Antibody mutations against ubiquitin-related modifier 1

The target is ubiquitin-related modifier 1 from leotiomyceta: MSAITETMGPRVVTLKVELAGGLDILFDGKPQLEVAVAASSVNDDGAPSIRMSELITHLSEEVMTDSRKDLFVLDGSIRPGIMVLINEVDWELEGEEECVLVSGDEVLFVSTLHGG

The starting antibody Fv, with heavy (HC) and light (LC) chains each numbered sequentially: VH: EVQLVESGGGLVQPGGSLRLSCAASGFTIDDFWMNWVRQAPGKGLEWVGEIRNKDSNYTTHYAESVKGRFTISRDDSKNSLYLQMNSLKTEDTAVYYCARNHVWDYDYDDEDYYKAPWGQGTTVTVSS VL: DIVMTQTPLSLSVTPGQPASISCKSSQSLAEKIRQLFFNWVLQKPGQSPQRLIYEASKRDSGVPDRFSGSGSGTDFTLKISRVEAEDVGVYYCMQSLRGWTFGQGTKLEIK

Computed backbone of the complex, before any changes:
């Protein structure tokens, strides 16, 4: 038996997700969501974690209520014209799909299709 | 040329109703979010509300000052935007403009998509 | 609720001189998002409003290059390098991400 056998209930990463620029329509008109995703790994500090790619998959496959998936994910990645911020930092600086997320992280998706 | 023209303004008593229209020409409204903005005499611009396009399920949003009293609608087949104003107050006296958001066009060849036209306005006066 | 605060509210400028108008956004979103949905609108006397600048710094078609916009943090600036008589009017800053919110307006007059 391994000394690292888990005895707790399921490990979950709880994230705040914000949807702006019209993306909320894909998620039943909800501009803010709290999502819980089963952890796939543990980060350097020992916290349960997932990758940003896993959040995107979870959102598009499990949370989204609109059938038009290509308005969010196109060809396996975030649709062009959607900006992604992780804790207010452009995900481009955080490793994009590979970025590691832990409970309490905030992810903002903003469509830039419609401006003022 | 891309144009918006409002109509339907006039004099109405407090508690009354009025319906404004905005006719678009030179483009079709189908792809665009549309807005109503008003300007009380001698005052600045105040957003009234928006109606989004078909891809955004025609959702509407309103300024708190008009919520519950005003209703924005559109008819894409008539290329027109509407504002139904109910329970009018003297504070609703203003010039009413319709205005269009621009759309980011991946092609970059359609300069009209990047325009943000405003109409010329129609005057609503709410007075006894 | 988003608040856009302009300064000054009135500006009197000698023709040929520069002018500068500031706008502070109360939005809590990242600076880059604030910039993408930040606009300047001009209303000339007796006319309807017209957009001058979108995405904080991009001029609309037909807007002279003496107009420039910039932003840093929550602060945005519209500069006119050489004011001309045709520039008179009221300048509004505006955010367009979550409904539209206008600043109070800055009236530009010729001295």

All structures and binding outcomes here are computed predictions, not measurements.

Is HC Asp31Arg an upgrade over the starting design for binding?

Result: No, it's a large predicted downgrade. In CDR-H1, Asp31 only grazes target His114, and arginine only grazes target Leu113. Some contacts form elsewhere, but HC Asp55 loses its salt bridge to target Arg68, and HC Asn101 its hydrogen bond to target Gly115. The charge reversal seems to act indirectly. The starting design remains the incumbent, the best so far.

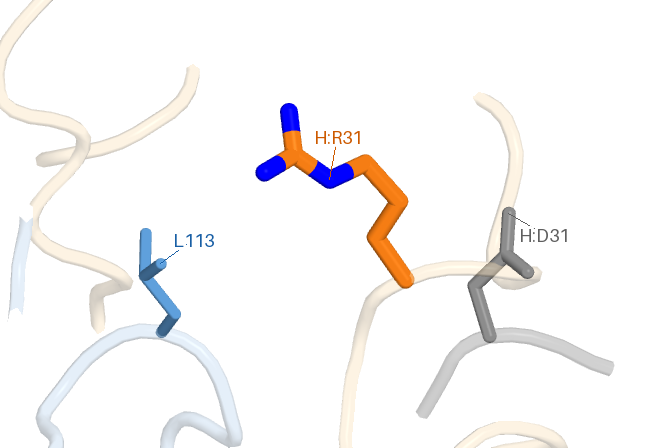
HC Asp31Arg beside target Leu113, with the old side chain gray, the new one orange and the target blue. Throughout, dashed lines are the polar contacts of just the one model drawn; a bond that most other predictions lack is treated as absent in the text.

Would LC Leu97Asp make the binder better?

Result: Probably not; predicted binding looks worse. This CDR-L3 leucine brushes target Ala20, Gly21 and Val110, while aspartate brushes only the first two. A charge is probably unwelcome beside these nonpolar residues, and the HC also loses contacts with target Ile25, Arg68 and Gly115.

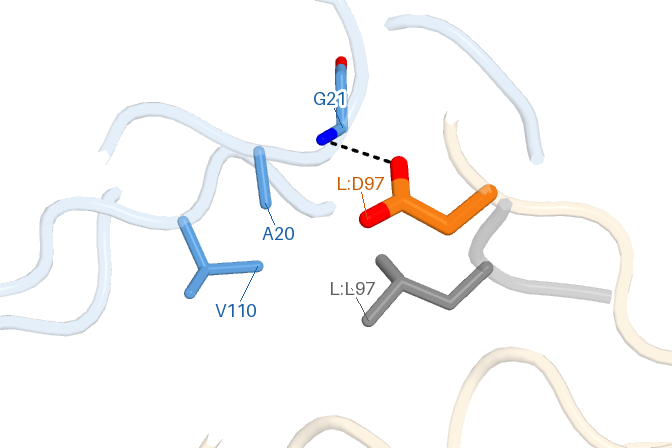
LC Leu97Asp with target Ala20, Gly21 and Val110.

Is there any binding benefit from HC Asp55Pro?

Result: None. It's a major predicted liability. Asp55, in CDR-H2, holds target Arg68 through a salt bridge and a backbone hydrogen bond. The mutant cannot be placed reliably on the target, so its contacts are unknown. Proline removes the charge and restricts the backbone, and either could matter.

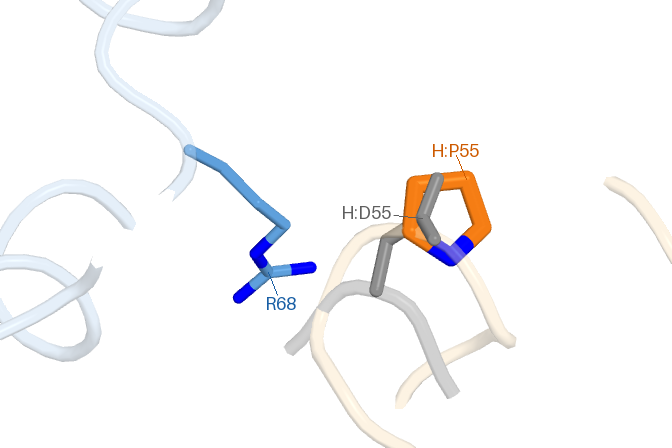
HC Asp55Pro with target Arg68.

Does LC Met94Arg leave binding intact?

Result: Yes, predicted binding is essentially untouched. Met94, in CDR-L3, rests against Gly116, the target's last residue. Arginine keeps that contact and adds a hydrogen bond to the glycine's backbone, but LC Ser96 and Trp100 stop packing there. The gains and losses may cancel, and the mutation is not kept.

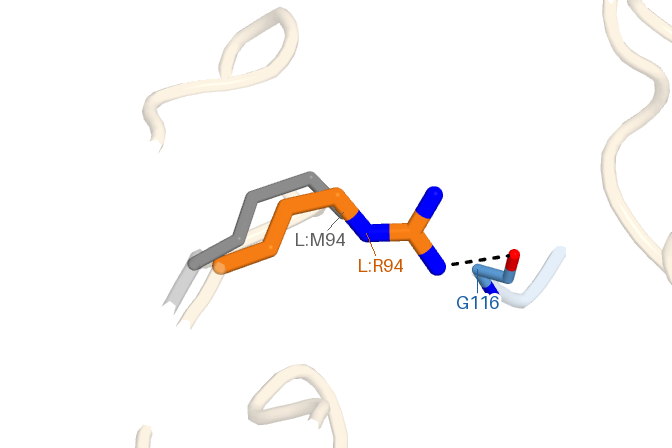
LC Met94Arg with target Gly116.

Does LC Lys32Met leave binding unchanged?

Result: No, predicted binding goes down sharply. Lys32, in CDR-L1, lies against target Met83 and forms a salt bridge with target Asp90. With methionine, no dependable complex emerges. Methionine can mimic lysine's nonpolar stem but not its charged tip, suggesting that the salt bridge matters.

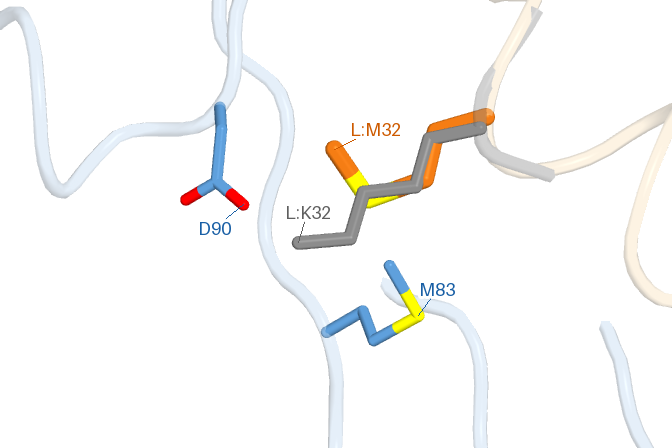
LC Lys32Met with target Met83 and Asp90.

Is HC Asp55Asn an upgrade over the incumbent?

Result: No, it's a steep predicted downgrade, and the binder's position becomes uncertain. Asparagine has nearly the shape of aspartate but cannot form its salt bridge with target Arg68. Together with the proline design, this points to a need for negative charge here.

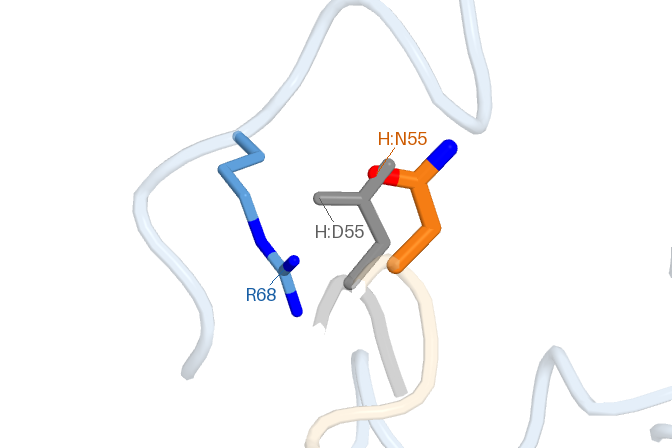
HC Asp55Asn with target Arg68.

Would HC Trp33Tyr make the binder better?

Result: Probably not; it looks far worse in the prediction. Trp33, in CDR-H1, presses against target Gly22 and His114 and hydrogen bonds to the histidine. The tyrosine design gives no trustworthy arrangement to inspect. Its smaller ring may be unable to span both residues while placing a hydrogen bond.

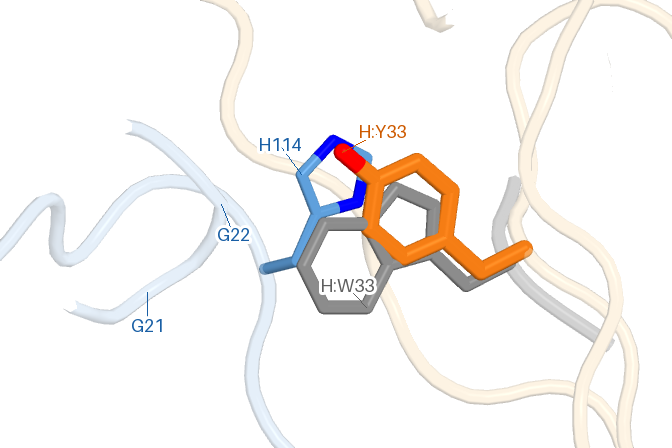
HC Trp33Tyr laid onto the earlier design's pose, with target Gly21, Gly22 and His114.

Is there any binding benefit from LC Ile33Leu?

Result: None. It's a predicted liability. Ile33, in CDR-L1, sits on a hydrophobic patch formed by target strand residues Met83, Leu85 and Val110. Leucine keeps Val110 but trades the others for target Ala20 and Leu108, while packing elsewhere on target Thr112, Leu113 and Gly116 disappears. The two side chains are isomers, so the position of the branch probably decides the fit.

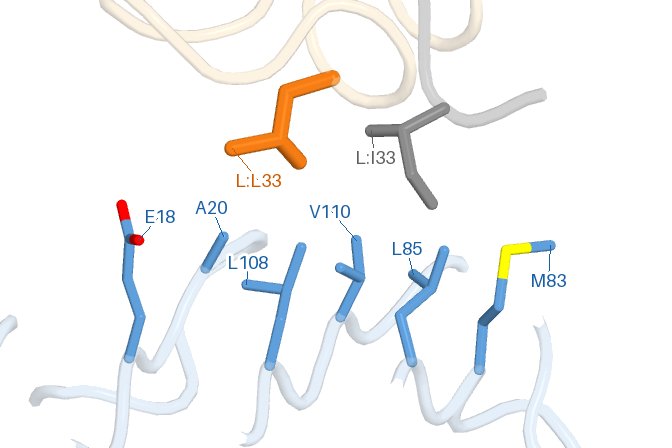
LC Ile33Leu with target Ala20, Met83, Leu85, Leu108 and Val110.

Does HC His102Lys leave binding intact?

Result: No, it severely impairs predicted binding. His102, in CDR-H3, lies against target Gly115, and their backbones share a hydrogen bond. The mutant has no reliable placement. Lysine could make the same backbone bond, so the trouble presumably comes from its charge or the missing ring.

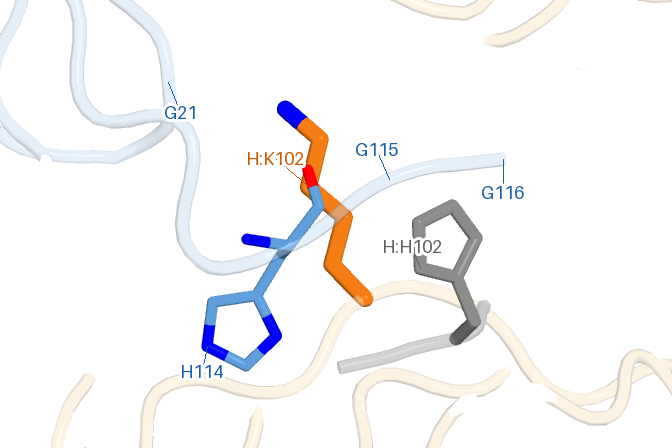
HC His102Lys laid onto the earlier design's pose, with target Gly21, His114, Gly115 and Gly116.

Does HC Asp55Glu leave binding unchanged?

Result: No, predicted binding goes up. Glutamate keeps the backbone hydrogen bond to target Arg68, moves its salt bridge to target Arg79 and adds packing against target Leu71. Unlike proline and asparagine, it preserves the charge, and its extra methylene appears to bring new partners within reach. This design becomes the incumbent.

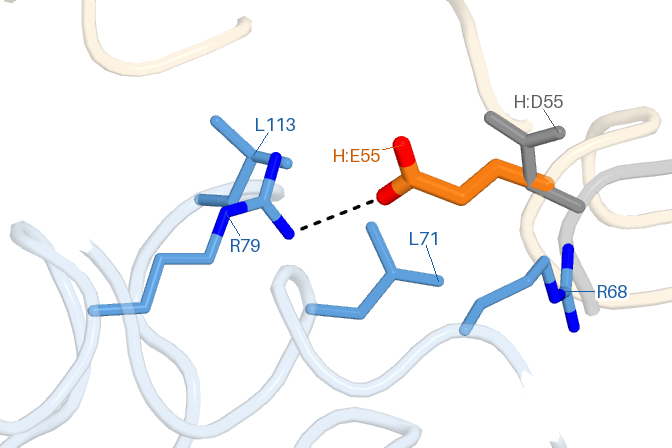
HC Asp55Glu with target Arg68, Leu71, Arg79 and Leu113.

Is HC Asn101Gly an upgrade over the incumbent?

Result: No, it's a large predicted downgrade. Asn101, in CDR-H3, touches target Gly115 and hydrogen bonds to its backbone. Glycine instead bonds backbone to backbone with target Gly116, and the binder shifts. New contacts form, but HC Trp33 lets go of target His114, and HC Glu55 of target Leu71. The asparagine probably helps keep the target's tail aligned.

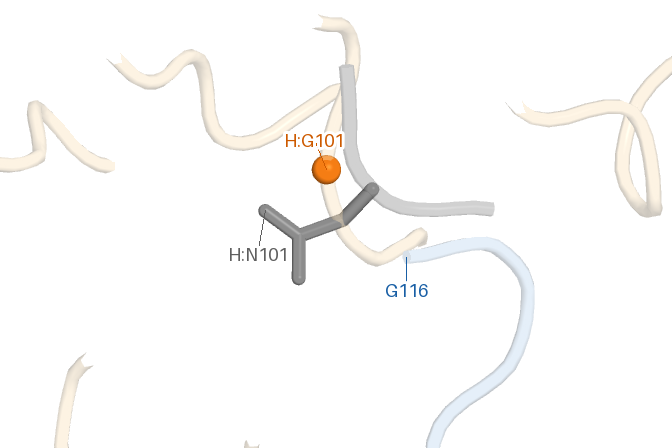
HC Asn101Gly with target Gly116, the old binder laid onto the new pose.

Would LC Arg98Asn make the binder better?

Result: Probably, yes; predicted binding improves. Arg98, in CDR-L3, forms a salt bridge with target Glu18, whereas asparagine has no lasting contact with the target. The contacts do not explain the gain, though it suggests that some salt bridges are dispensable. The mutation joins HC Asp55Glu in the incumbent.

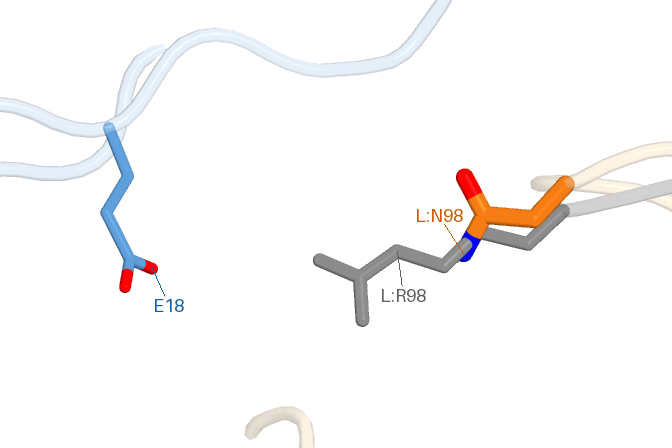
LC Arg98Asn with target Glu18.

Is there any binding benefit from LC Phe37Leu?

Result: None. It's a liability in the prediction. Phe37, in CDR-L1, covers target Val110 and Thr112, while leucine merely skims target His114. LC Arg51 and Ser96 also lose contacts with target Gly116, although HC His102 gains one. Leucine seems to lack the reach and flat face of the ring.

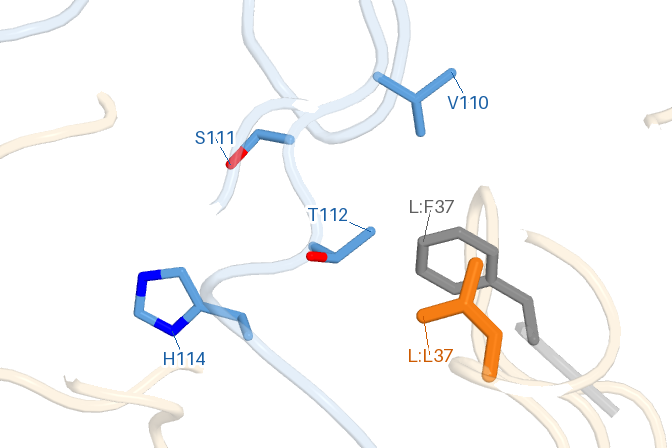
LC Phe37Leu with target Val110, Ser111, Thr112 and His114.

Does HC Arg100Asn leave binding intact?

Result: No, it greatly impairs predicted binding. Arg100, in CDR-H3, hardly reaches target Gly116, and asparagine makes no consistent target contact. Yet the neighbouring HC Asn101 and His102 both lose their hydrogen bonds to target Gly115. The arginine may support the loop shape that holds the tail.

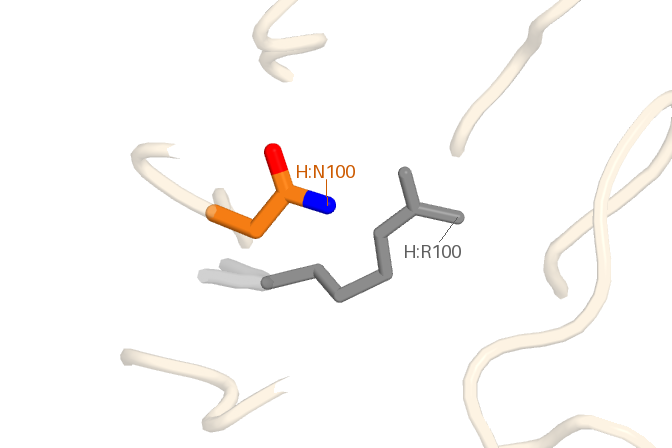
HC Arg100Asn, with no target residue near enough to be drawn.

Does HC His102Lys, made on the present incumbent, leave binding unchanged?

Result: No, predicted binding again falls sharply. This time lysine keeps histidine's packing and backbone bond with target Gly115 and also meets target Leu113 and His114, while LC Asn39 loses touch with target Gly116. These contacts hardly explain so large a drop, but confining a charge beside the tail may be costly.

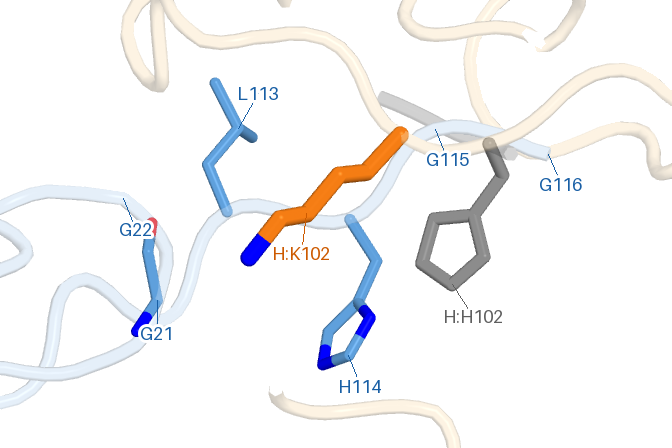
HC His102Lys with target Leu113, His114, Gly115 and Gly116, the old binder laid onto the new pose.

Which design is best overall?

It is HC Asp55Glu + LC Arg98Asn, predicted to bind far better than the start, with a confidently modelled interface: VH: EVQLVESGGGLVQPGGSLRLSCAASGFTIDDFWMNWVRQAPGKGLEWVGEIRNKESNYTTHYAESVKGRFTISRDDSKNSLYLQMNSLKTEDTAVYYCARNHVWDYDYDDEDYYKAPWGQGTTVTVSS VL: DIVMTQTPLSLSVTPGQPASISCKSSQSLAEKIRQLFFNWVLQKPGQSPQRLIYEASKRDSGVPDRFSGSGSGTDFTLKISRVEAEDVGVYYCMQSLNGWTFGQGTKLEIK

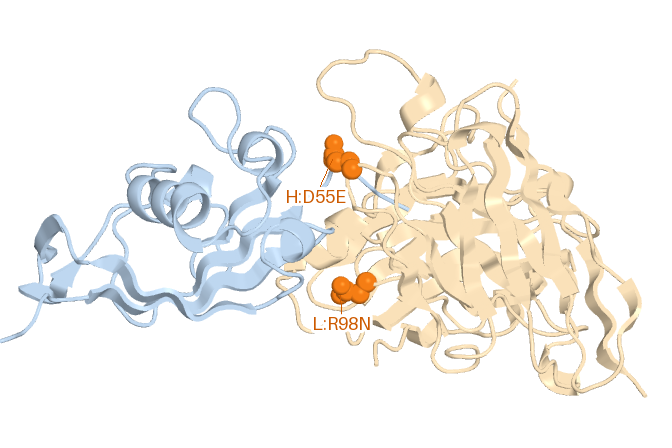
The whole final complex, target pale blue and binder pale orange, with HC Asp55Glu + LC Arg98Asn as orange spheres.

What does this target want from a binder?

The predictions favor a close grip on its tail, Leu113 to Gly116. That means a broad, hydrogen-bonding ring at HC Trp33, an amide at HC Asn101 and backbone bonds from HC His102 and Trp104, apparently supported by HC Arg100. At LC 94, beside the tail's tip, either methionine or arginine serves.

On the target's hydrophobic strands, they favor the beta-branched LC Ile33 and the aromatic LC Phe37. They also favor two charges: LC Lys32 opposite target Asp90, and an acid at HC 55, preferably glutamate reaching target Arg79. At LC 98, neutral asparagine is preferred to arginine.

The predictions argue against neutralizing HC 55 or LC 32, shrinking the aromatic contacts, and placing arginine at HC 31, lysine at HC 102 or aspartate at LC 97.